# Tuning a nanobody against an HdeA/HdeB family protein

The target, a bacterial HdeA/HdeB family protein: MKSKILTGLLLAAISLPAYTATVRMMGAGNVTCKEWTQLRTSMEYFSVGNWVLGFLSSTAWNTGKDILSAKKADTLFGAVDEFCSKETDQSIADAAVELADQLLDKASTQ

The starting nanobody: DVQLQASGGGSVQAGGSLRLSCVASQNIDIFLFMGWYRQVPGSQRERVALIARGRIIYAGSVEGRFTISRDNAKNSIYLQMNNLKPEDSAVYYCRATNRRAYWGQGTQVTVSS

Predicted starting complex, target first:
């Protein structure tokens, strides 16, 4: 009986490339903090606020951490207000990025 | 588990420069967020600089003077601190975040007038 040694080549694990480049963000995330503050005053912020909620929901979904549990939207918009009061030239996307990081940190220390 | 090692702190006169380094024990592309925080006794840690998928956020008090950068080949982030002021004196911590946050040990920065 012939002995065949078949060296099975394991499929190479595909490593994801390093994510060092800036990624595009579309929609209301490009609104500036200065504009956000104006929209808050005029009560015209809901479209931009919903963009932030969508970003945070995607963060929760992608990480599997329920960072929005027991959070009210108005509380999250207040956190955007606080960011924008200090960082007037930054964007709503920047506010959402920092808020996501803070929420993940708080969830870690639960 | 992930380990972060911060270094490069020290004493410098006002107007001087320092460069902080933070080396991770794993490939840093697994993190969503990396950054530098600082703390003075009796206060909470405050964000100095944050980098996330190429977006960079600075505290307003350091913008234009500090630069965060990232080197994936060395599993490192850096904080170049120029035109240092006495109010920049603090313990500086690096942080990396994915499903949880990881903190490095602090490195003391002291700026004398």

The site is largely helical and acidic. The target's Glu87, Asp94, Glu98, Asp101 and Asp105 accompany nonpolar Phe83, Val97 and Leu104. The nanobody's Arg47, Arg55 and Arg95 form salt bridges with the acids, while its Phe33 and Ile57 cover nonpolar surface.

Every structure and binding effect here comes from prediction, not measurement. Numbering is sequential along each chain, not an antibody scheme. Each mutant alters the nanobody and is compared with the working design, the best so far.

## 1. p.Asn98Thr

Asn98, in CDR3, only brushes the target's Thr63 and Leu104. Threonine here is predicted to destabilize the complex severely, leaving no reliable binding pose. Such faint contacts do not explain this; threonine's branch near the backbone may disturb the loop.

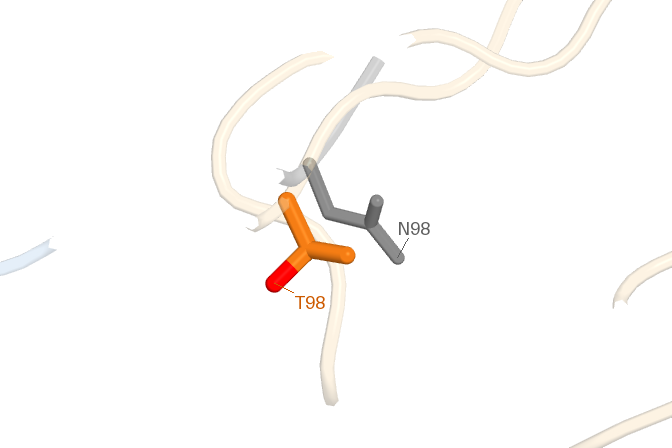
The p.Asn98Thr substitution, old side chain gray and new orange, with no target residue (blue in these close-ups) near enough to draw. Dashes in these pictures mark polar contacts in a single prediction; only those that persist from model to model count as bonds in the text.

## 2. p.Arg53Asn

Arg53, in CDR2, grazes the target's Ala21, Thr22 and Val23. The mutant ranks far lower and cannot be placed with confidence. Arginine's reach, or its positive charge near an acidic site, may matter more than its contacts suggest.

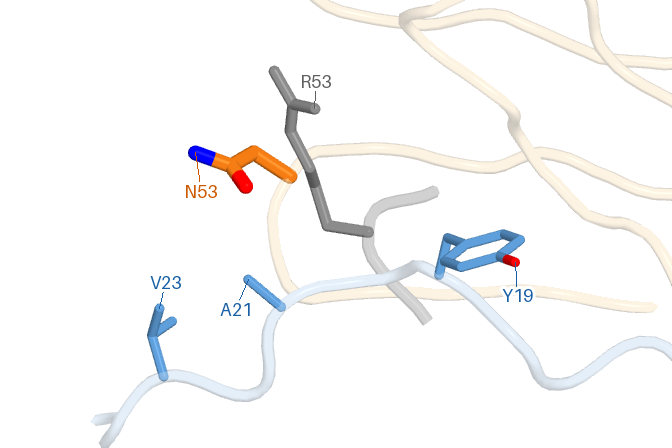
The p.Arg53Asn substitution with target Tyr19, Ala21 and Val23.

## 3. p.Asp29Tyr and p.Ile57Phe

Asp29, in CDR1, has no lasting target contact, whereas Ile57, in CDR2, nestles against the target's Phe83, Asp94 and Val97. The pair is predicted to destabilize the complex greatly, and the pose becomes uncertain. A rigid ring may not fit isoleucine's space, though either substitution could be responsible.

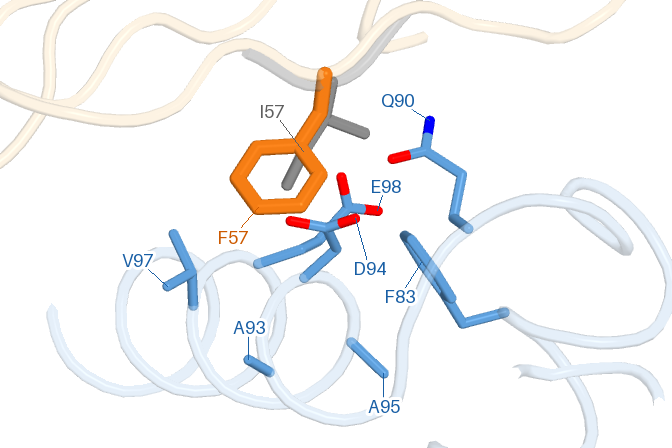
The p.Ile57Phe substitution with target residues including Phe83, Asp94 and Val97.

## 4. p.Thr97His

Thr97, in CDR3, hydrogen-bonds to the target's Asp101 and leans on Leu104. With histidine, the design ranks much lower and has no dependable pose. Threonine offers a hydroxyl and a methyl in little space, a combination the larger ring probably cannot replace.

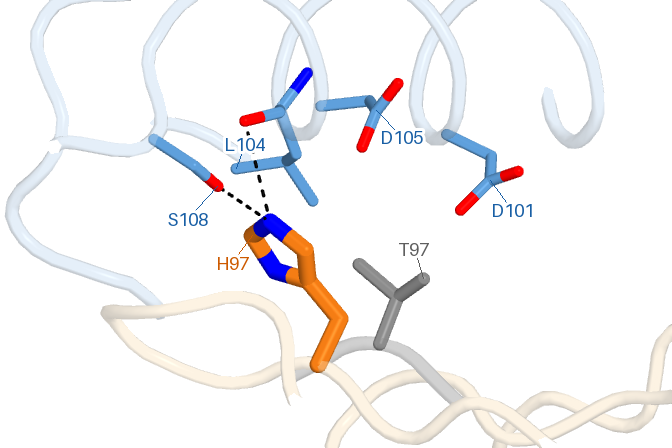
The p.Thr97His substitution with target Asp101, Leu104, Asp105 and Ser108.

## 5. p.Gly54Tyr and p.Ile56Thr

In CDR2, Gly54 makes a backbone hydrogen bond to the target's Thr22, and Ile56 skims Gln90. This mutant ranks far lower, its placement unresolved. Glycine allows backbone angles that other residues resist, so tyrosine may strain the loop, but the effects are not separated.

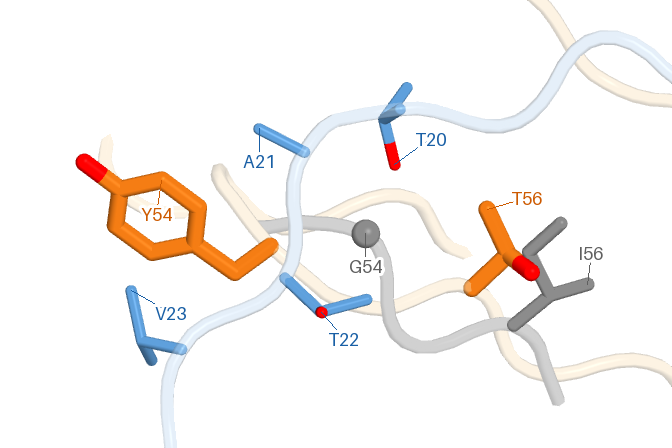
The p.Gly54Tyr and p.Ile56Thr substitutions with target Thr20, Ala21, Thr22 and Val23.

## 6. p.Phe33Val and p.Arg95His

Phe33, in CDR1, covers the target's Val97, Ala100, Asp101 and Leu104. Arg95, in CDR3, forms salt bridges with target Asp101 and Asp105. Together the substitutions are predicted to stabilize the complex, and this becomes the working design.

Val33 rests only against Asp101, while His95 hydrogen-bonds to Asp101 and lies against both aspartates. The nanobody's Leu50 loses contact with Asp101, and its Gly54 loses the bond to Thr22. With so much given up, the contacts hardly explain the gain. Smaller side chains may seat better around Asp101, but neither earns the credit alone.

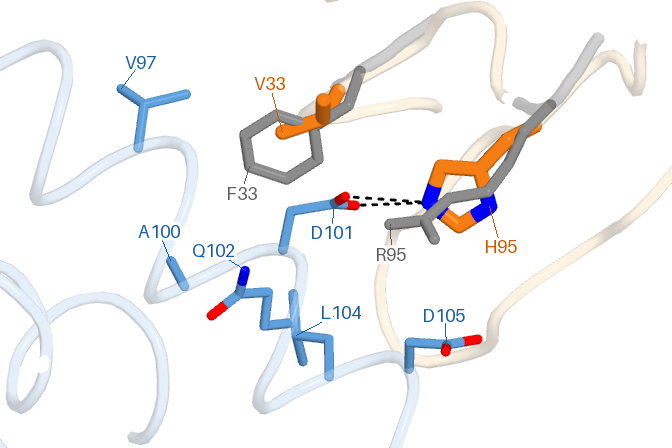
The p.Phe33Val and p.Arg95His substitutions with target residues including Val97, Asp101, Leu104 and Asp105.

## 7. p.Asn98Ser

Asn98 still sits at the fringe of the target's Thr63 and Leu104. The ranking is essentially unchanged, so asparagine stays. Serine keeps those light contacts, while neighboring Arg99 loses its contact with the target's like-charged Lys65. Being small, polar and unbranched near the backbone, serine may preserve a loop shape that threonine does not.

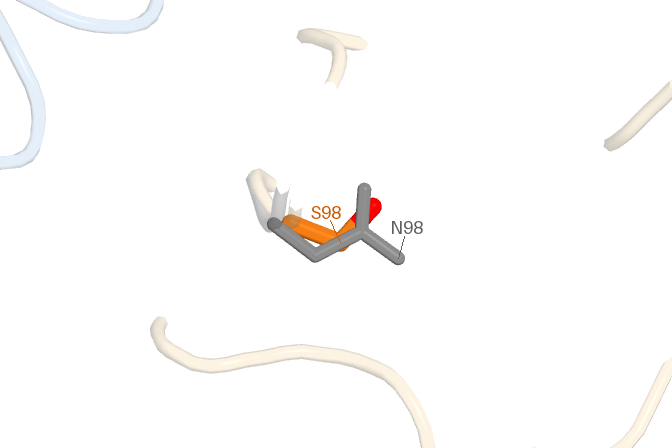
The p.Asn98Ser substitution, with no target residue near enough to draw.

## 8. p.Leu50Phe

Leu50, in CDR2, lies against the target's Glu98. Phenylalanine is predicted to destabilize the complex sharply, and no convincing pose emerges. The ring probably crowds a close fit against the helix.

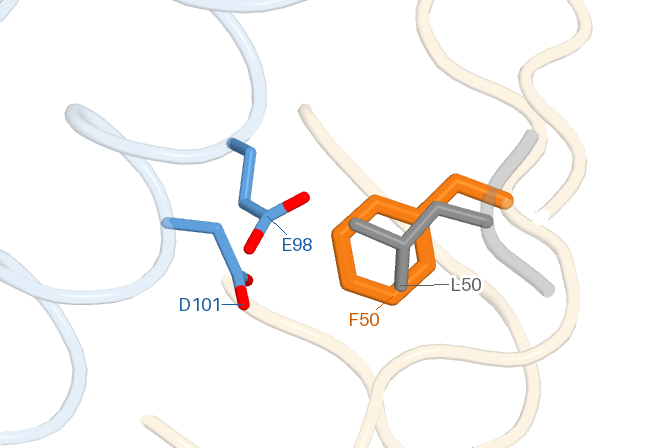
The p.Leu50Phe substitution with target Glu98 and Asp101.

## 9. p.Leu32Phe and p.Ile56Tyr

Leu32, in CDR1, lightly meets the target's Asn62, Thr63 and Leu104; Ile56 now has no consistent partner. The mutant ranks much lower and lacks a trustworthy pose. The old contacts offer little explanation, though either substitution might reshape its loop.

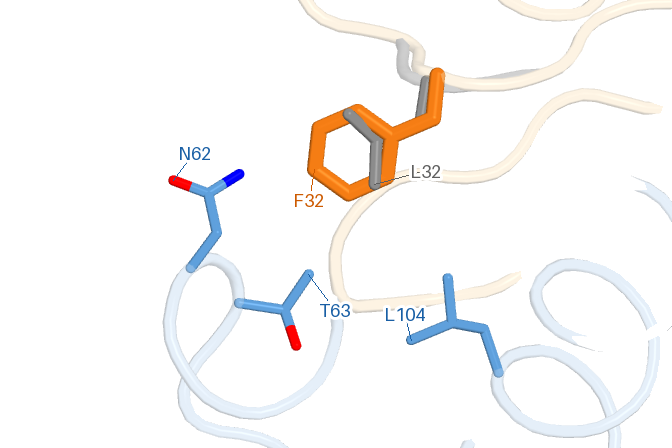
The p.Leu32Phe substitution with target Asn62, Thr63 and Leu104.

## 10. p.Ile57Thr and p.Asn98Met

Ile57 fills the space by the target's Phe83, Asp94 and Val97, while Asn98 stays peripheral. A large predicted destabilization follows, with the docking left uncertain. Threonine offers less nonpolar surface, so position 57 may need both isoleucine's shape and its hydrophobicity. Methionine could equally be at fault.

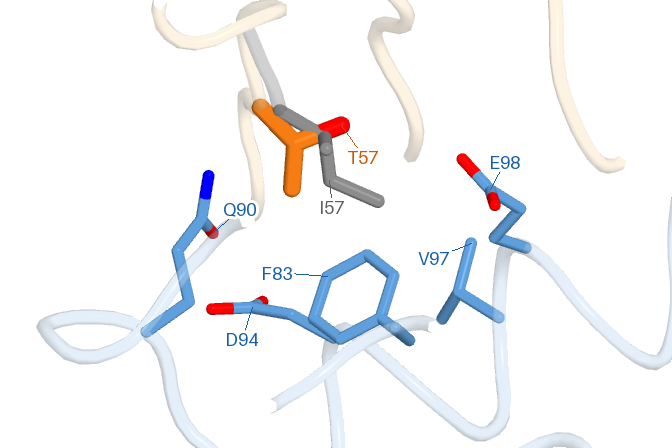
The p.Ile57Thr substitution with target residues including Phe83, Asp94 and Val97.

## 11. p.Leu50Ser and p.Arg53Phe

Leu50 contacts the target's Glu98, and Arg53 brushes its Ala21 to Val23 stretch. Replacing both ranks far lower, without a settled pose. Serine may underfill a space that phenylalanine overfilled, and losing Arg53 was already costly by itself.

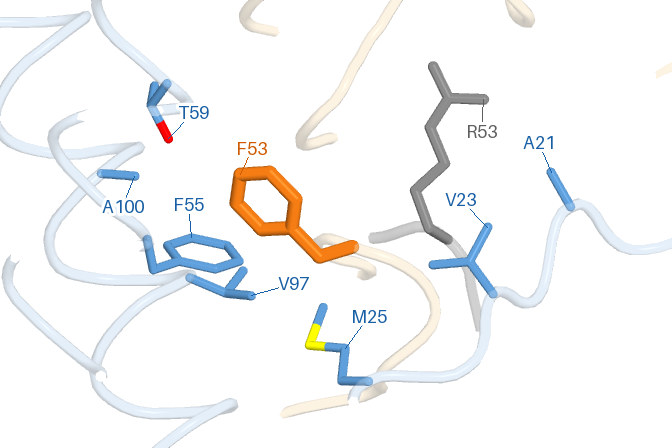
The p.Arg53Phe substitution with target residues including Ala21, Val23 and Met25.

## 12. p.Leu32Arg and p.Gly54Phe

Leu32 borders the target's Asn62, Thr63 and Leu104, and Gly54 now just grazes Ala21 and Thr22. The complex is predicted to be greatly destabilized, its arrangement unclear. Charge at position 32 or a side chain at 54 could each be responsible.

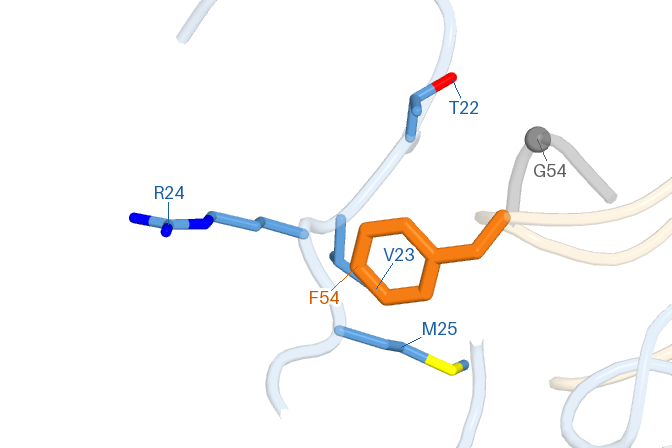
The p.Gly54Phe substitution with target Thr22, Val23, Arg24 and Met25.

## 13. p.Gly54Ala and p.His95Arg

Gly54 lies beside the target's Ala21 and Thr22; His95 hydrogen-bonds to Asp101 and contacts Asp105. This mutant, which restores the original arginine, ranks far lower and finds no reliable pose. Even a methyl may be too much at position 54, or arginine may suit Val33 poorly.

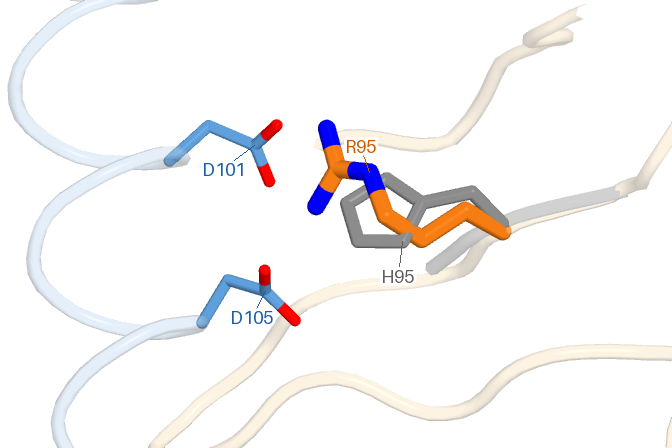
The p.His95Arg substitution with target Asp101 and Asp105.

## 14. p.Gly54Asp and p.Asn98Leu

Gly54 makes only glancing contact with the target's Ala21 and Thr22, as does Asn98 with Thr63 and Leu104. The mutant ranks much lower and cannot be confidently docked. Every replacement of Gly54 so far has fared badly, hinting at a backbone requirement, but each had a companion substitution.

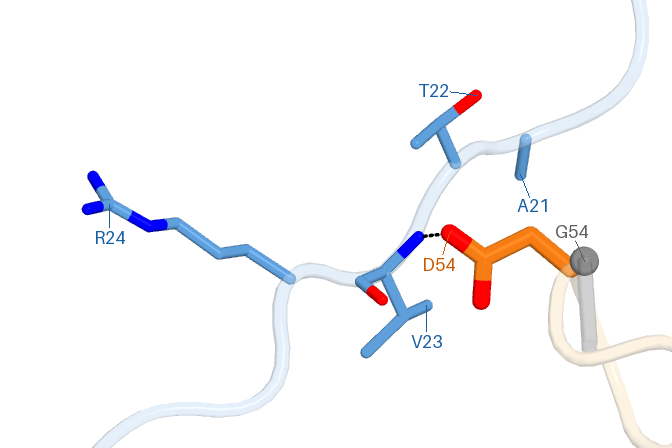
The p.Gly54Asp substitution with target Ala21, Thr22, Val23 and Arg24.

## 15. p.Arg100Gly

Arg100, in CDR3, only just reaches the target's Ser108. Glycine is predicted to stabilize the complex and joins the working design. Its own contact remains faint, but the nanobody's Arg99 gains a backbone hydrogen bond to Ser108. Added flexibility probably lets the loop settle against the helix.

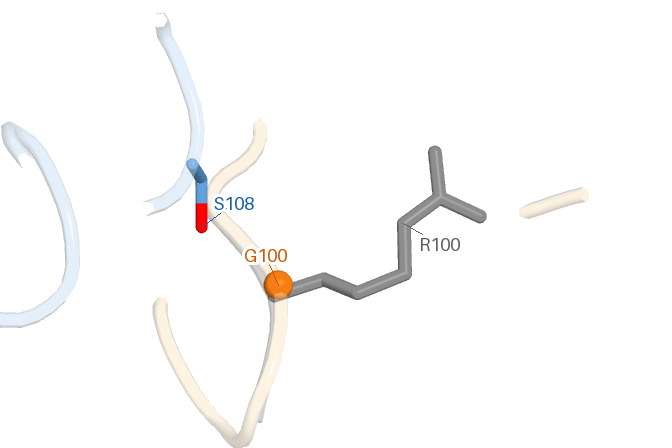
The p.Arg100Gly substitution with target Ser108.

## 16. p.Ala59Lys and p.Arg99Asn

Ala59, in CDR2, skims the target's Glu87. Arg99, in CDR3, hydrogen-bonds to the backbone of target Thr63, bonds through its own backbone to Ser108, and lies against Thr63 and the like-charged Lys65. The mutant ranks higher, and both substitutions are kept.

Asn99 retains only the packing against Thr63, and Lys59 merely grazes Glu87, without a salt bridge. Less repulsion from Lys65 and more attraction toward Glu87 are plausible reasons, though neither is isolated, and mutant 7 lost the Lys65 contact without benefit.

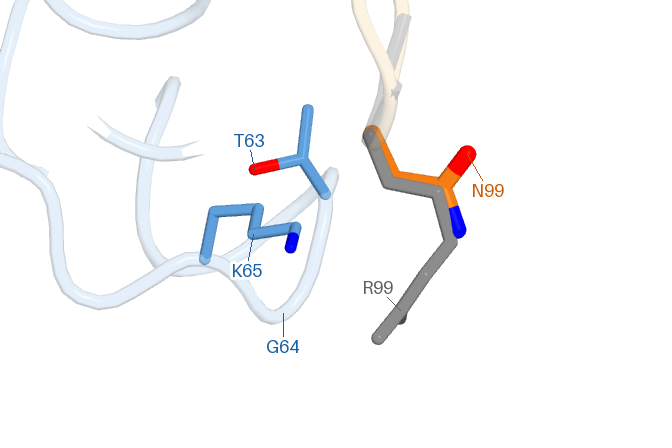
The p.Arg99Asn substitution with target Thr63, Gly64 and Lys65.

## 17. p.Asn98Phe

Asn98 remains in light contact with the target's Thr63 and Leu104. Phenylalanine is predicted to destabilize the complex strongly and is not kept. It makes the same faint contacts, so these do not explain the loss. As with the other variants here, the loop seems to prefer serine or asparagine.

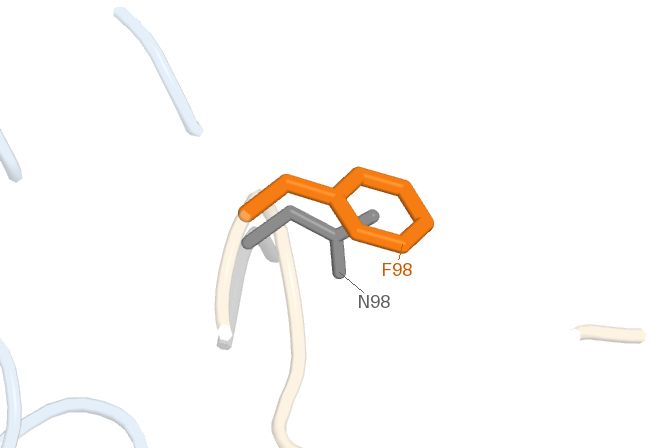
The p.Asn98Phe substitution, with no target residue near enough to draw.

## What this target wants

The best design is mutant 16, carrying p.Phe33Val, p.Ala59Lys, p.Arg95His, p.Arg99Asn and p.Arg100Gly. It ranks far higher than the start, and its predicted interface is confident.

Its sequence: DVQLQASGGGSVQAGGSLRLSCVASQNIDIFLVMGWYRQVPGSQRERVALIARGRIIYKGSVEGRFTISRDNAKNSIYLQMNNLKPEDSAVYYCHATNNGAYWGQGTQVTVSS

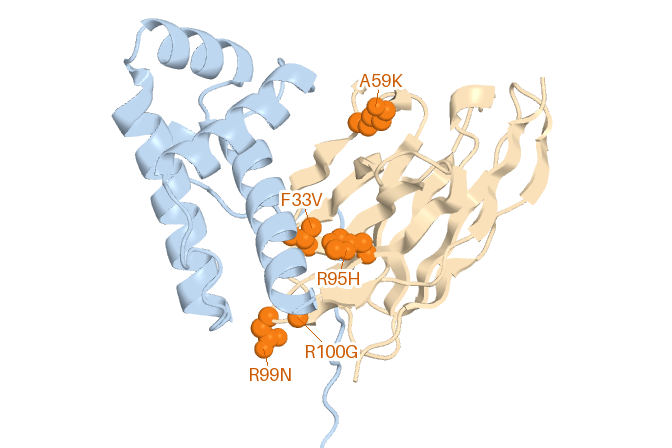
The final complex, target pale blue and nanobody pale orange, with side chains that differ from the start as orange spheres.

The predictions favor hydrogen-bond donors along the target's acidic helix: nanobody Tyr37, His95 and Thr97 for Asp101, and Trp103 for Asp105. Nanobody Arg47 pairs with target Glu87 and Glu98, and Arg55 with Asp94. Medium aliphatic side chains suit the close fits, with Leu50 against target Glu98 and Ile57 against Phe83 and Val97.

They also favor Val33 together with His95, Lys59 together with Asn99, and a flexible Gly100. Light contact does not make a position free to change: keep Arg53, asparagine or serine at 98, and probably Gly54. Avoid rings at 50, 97 and 98, and threonine at 98. No mutant that introduced an aromatic side chain ranked higher, apart from the one carrying histidine at 95.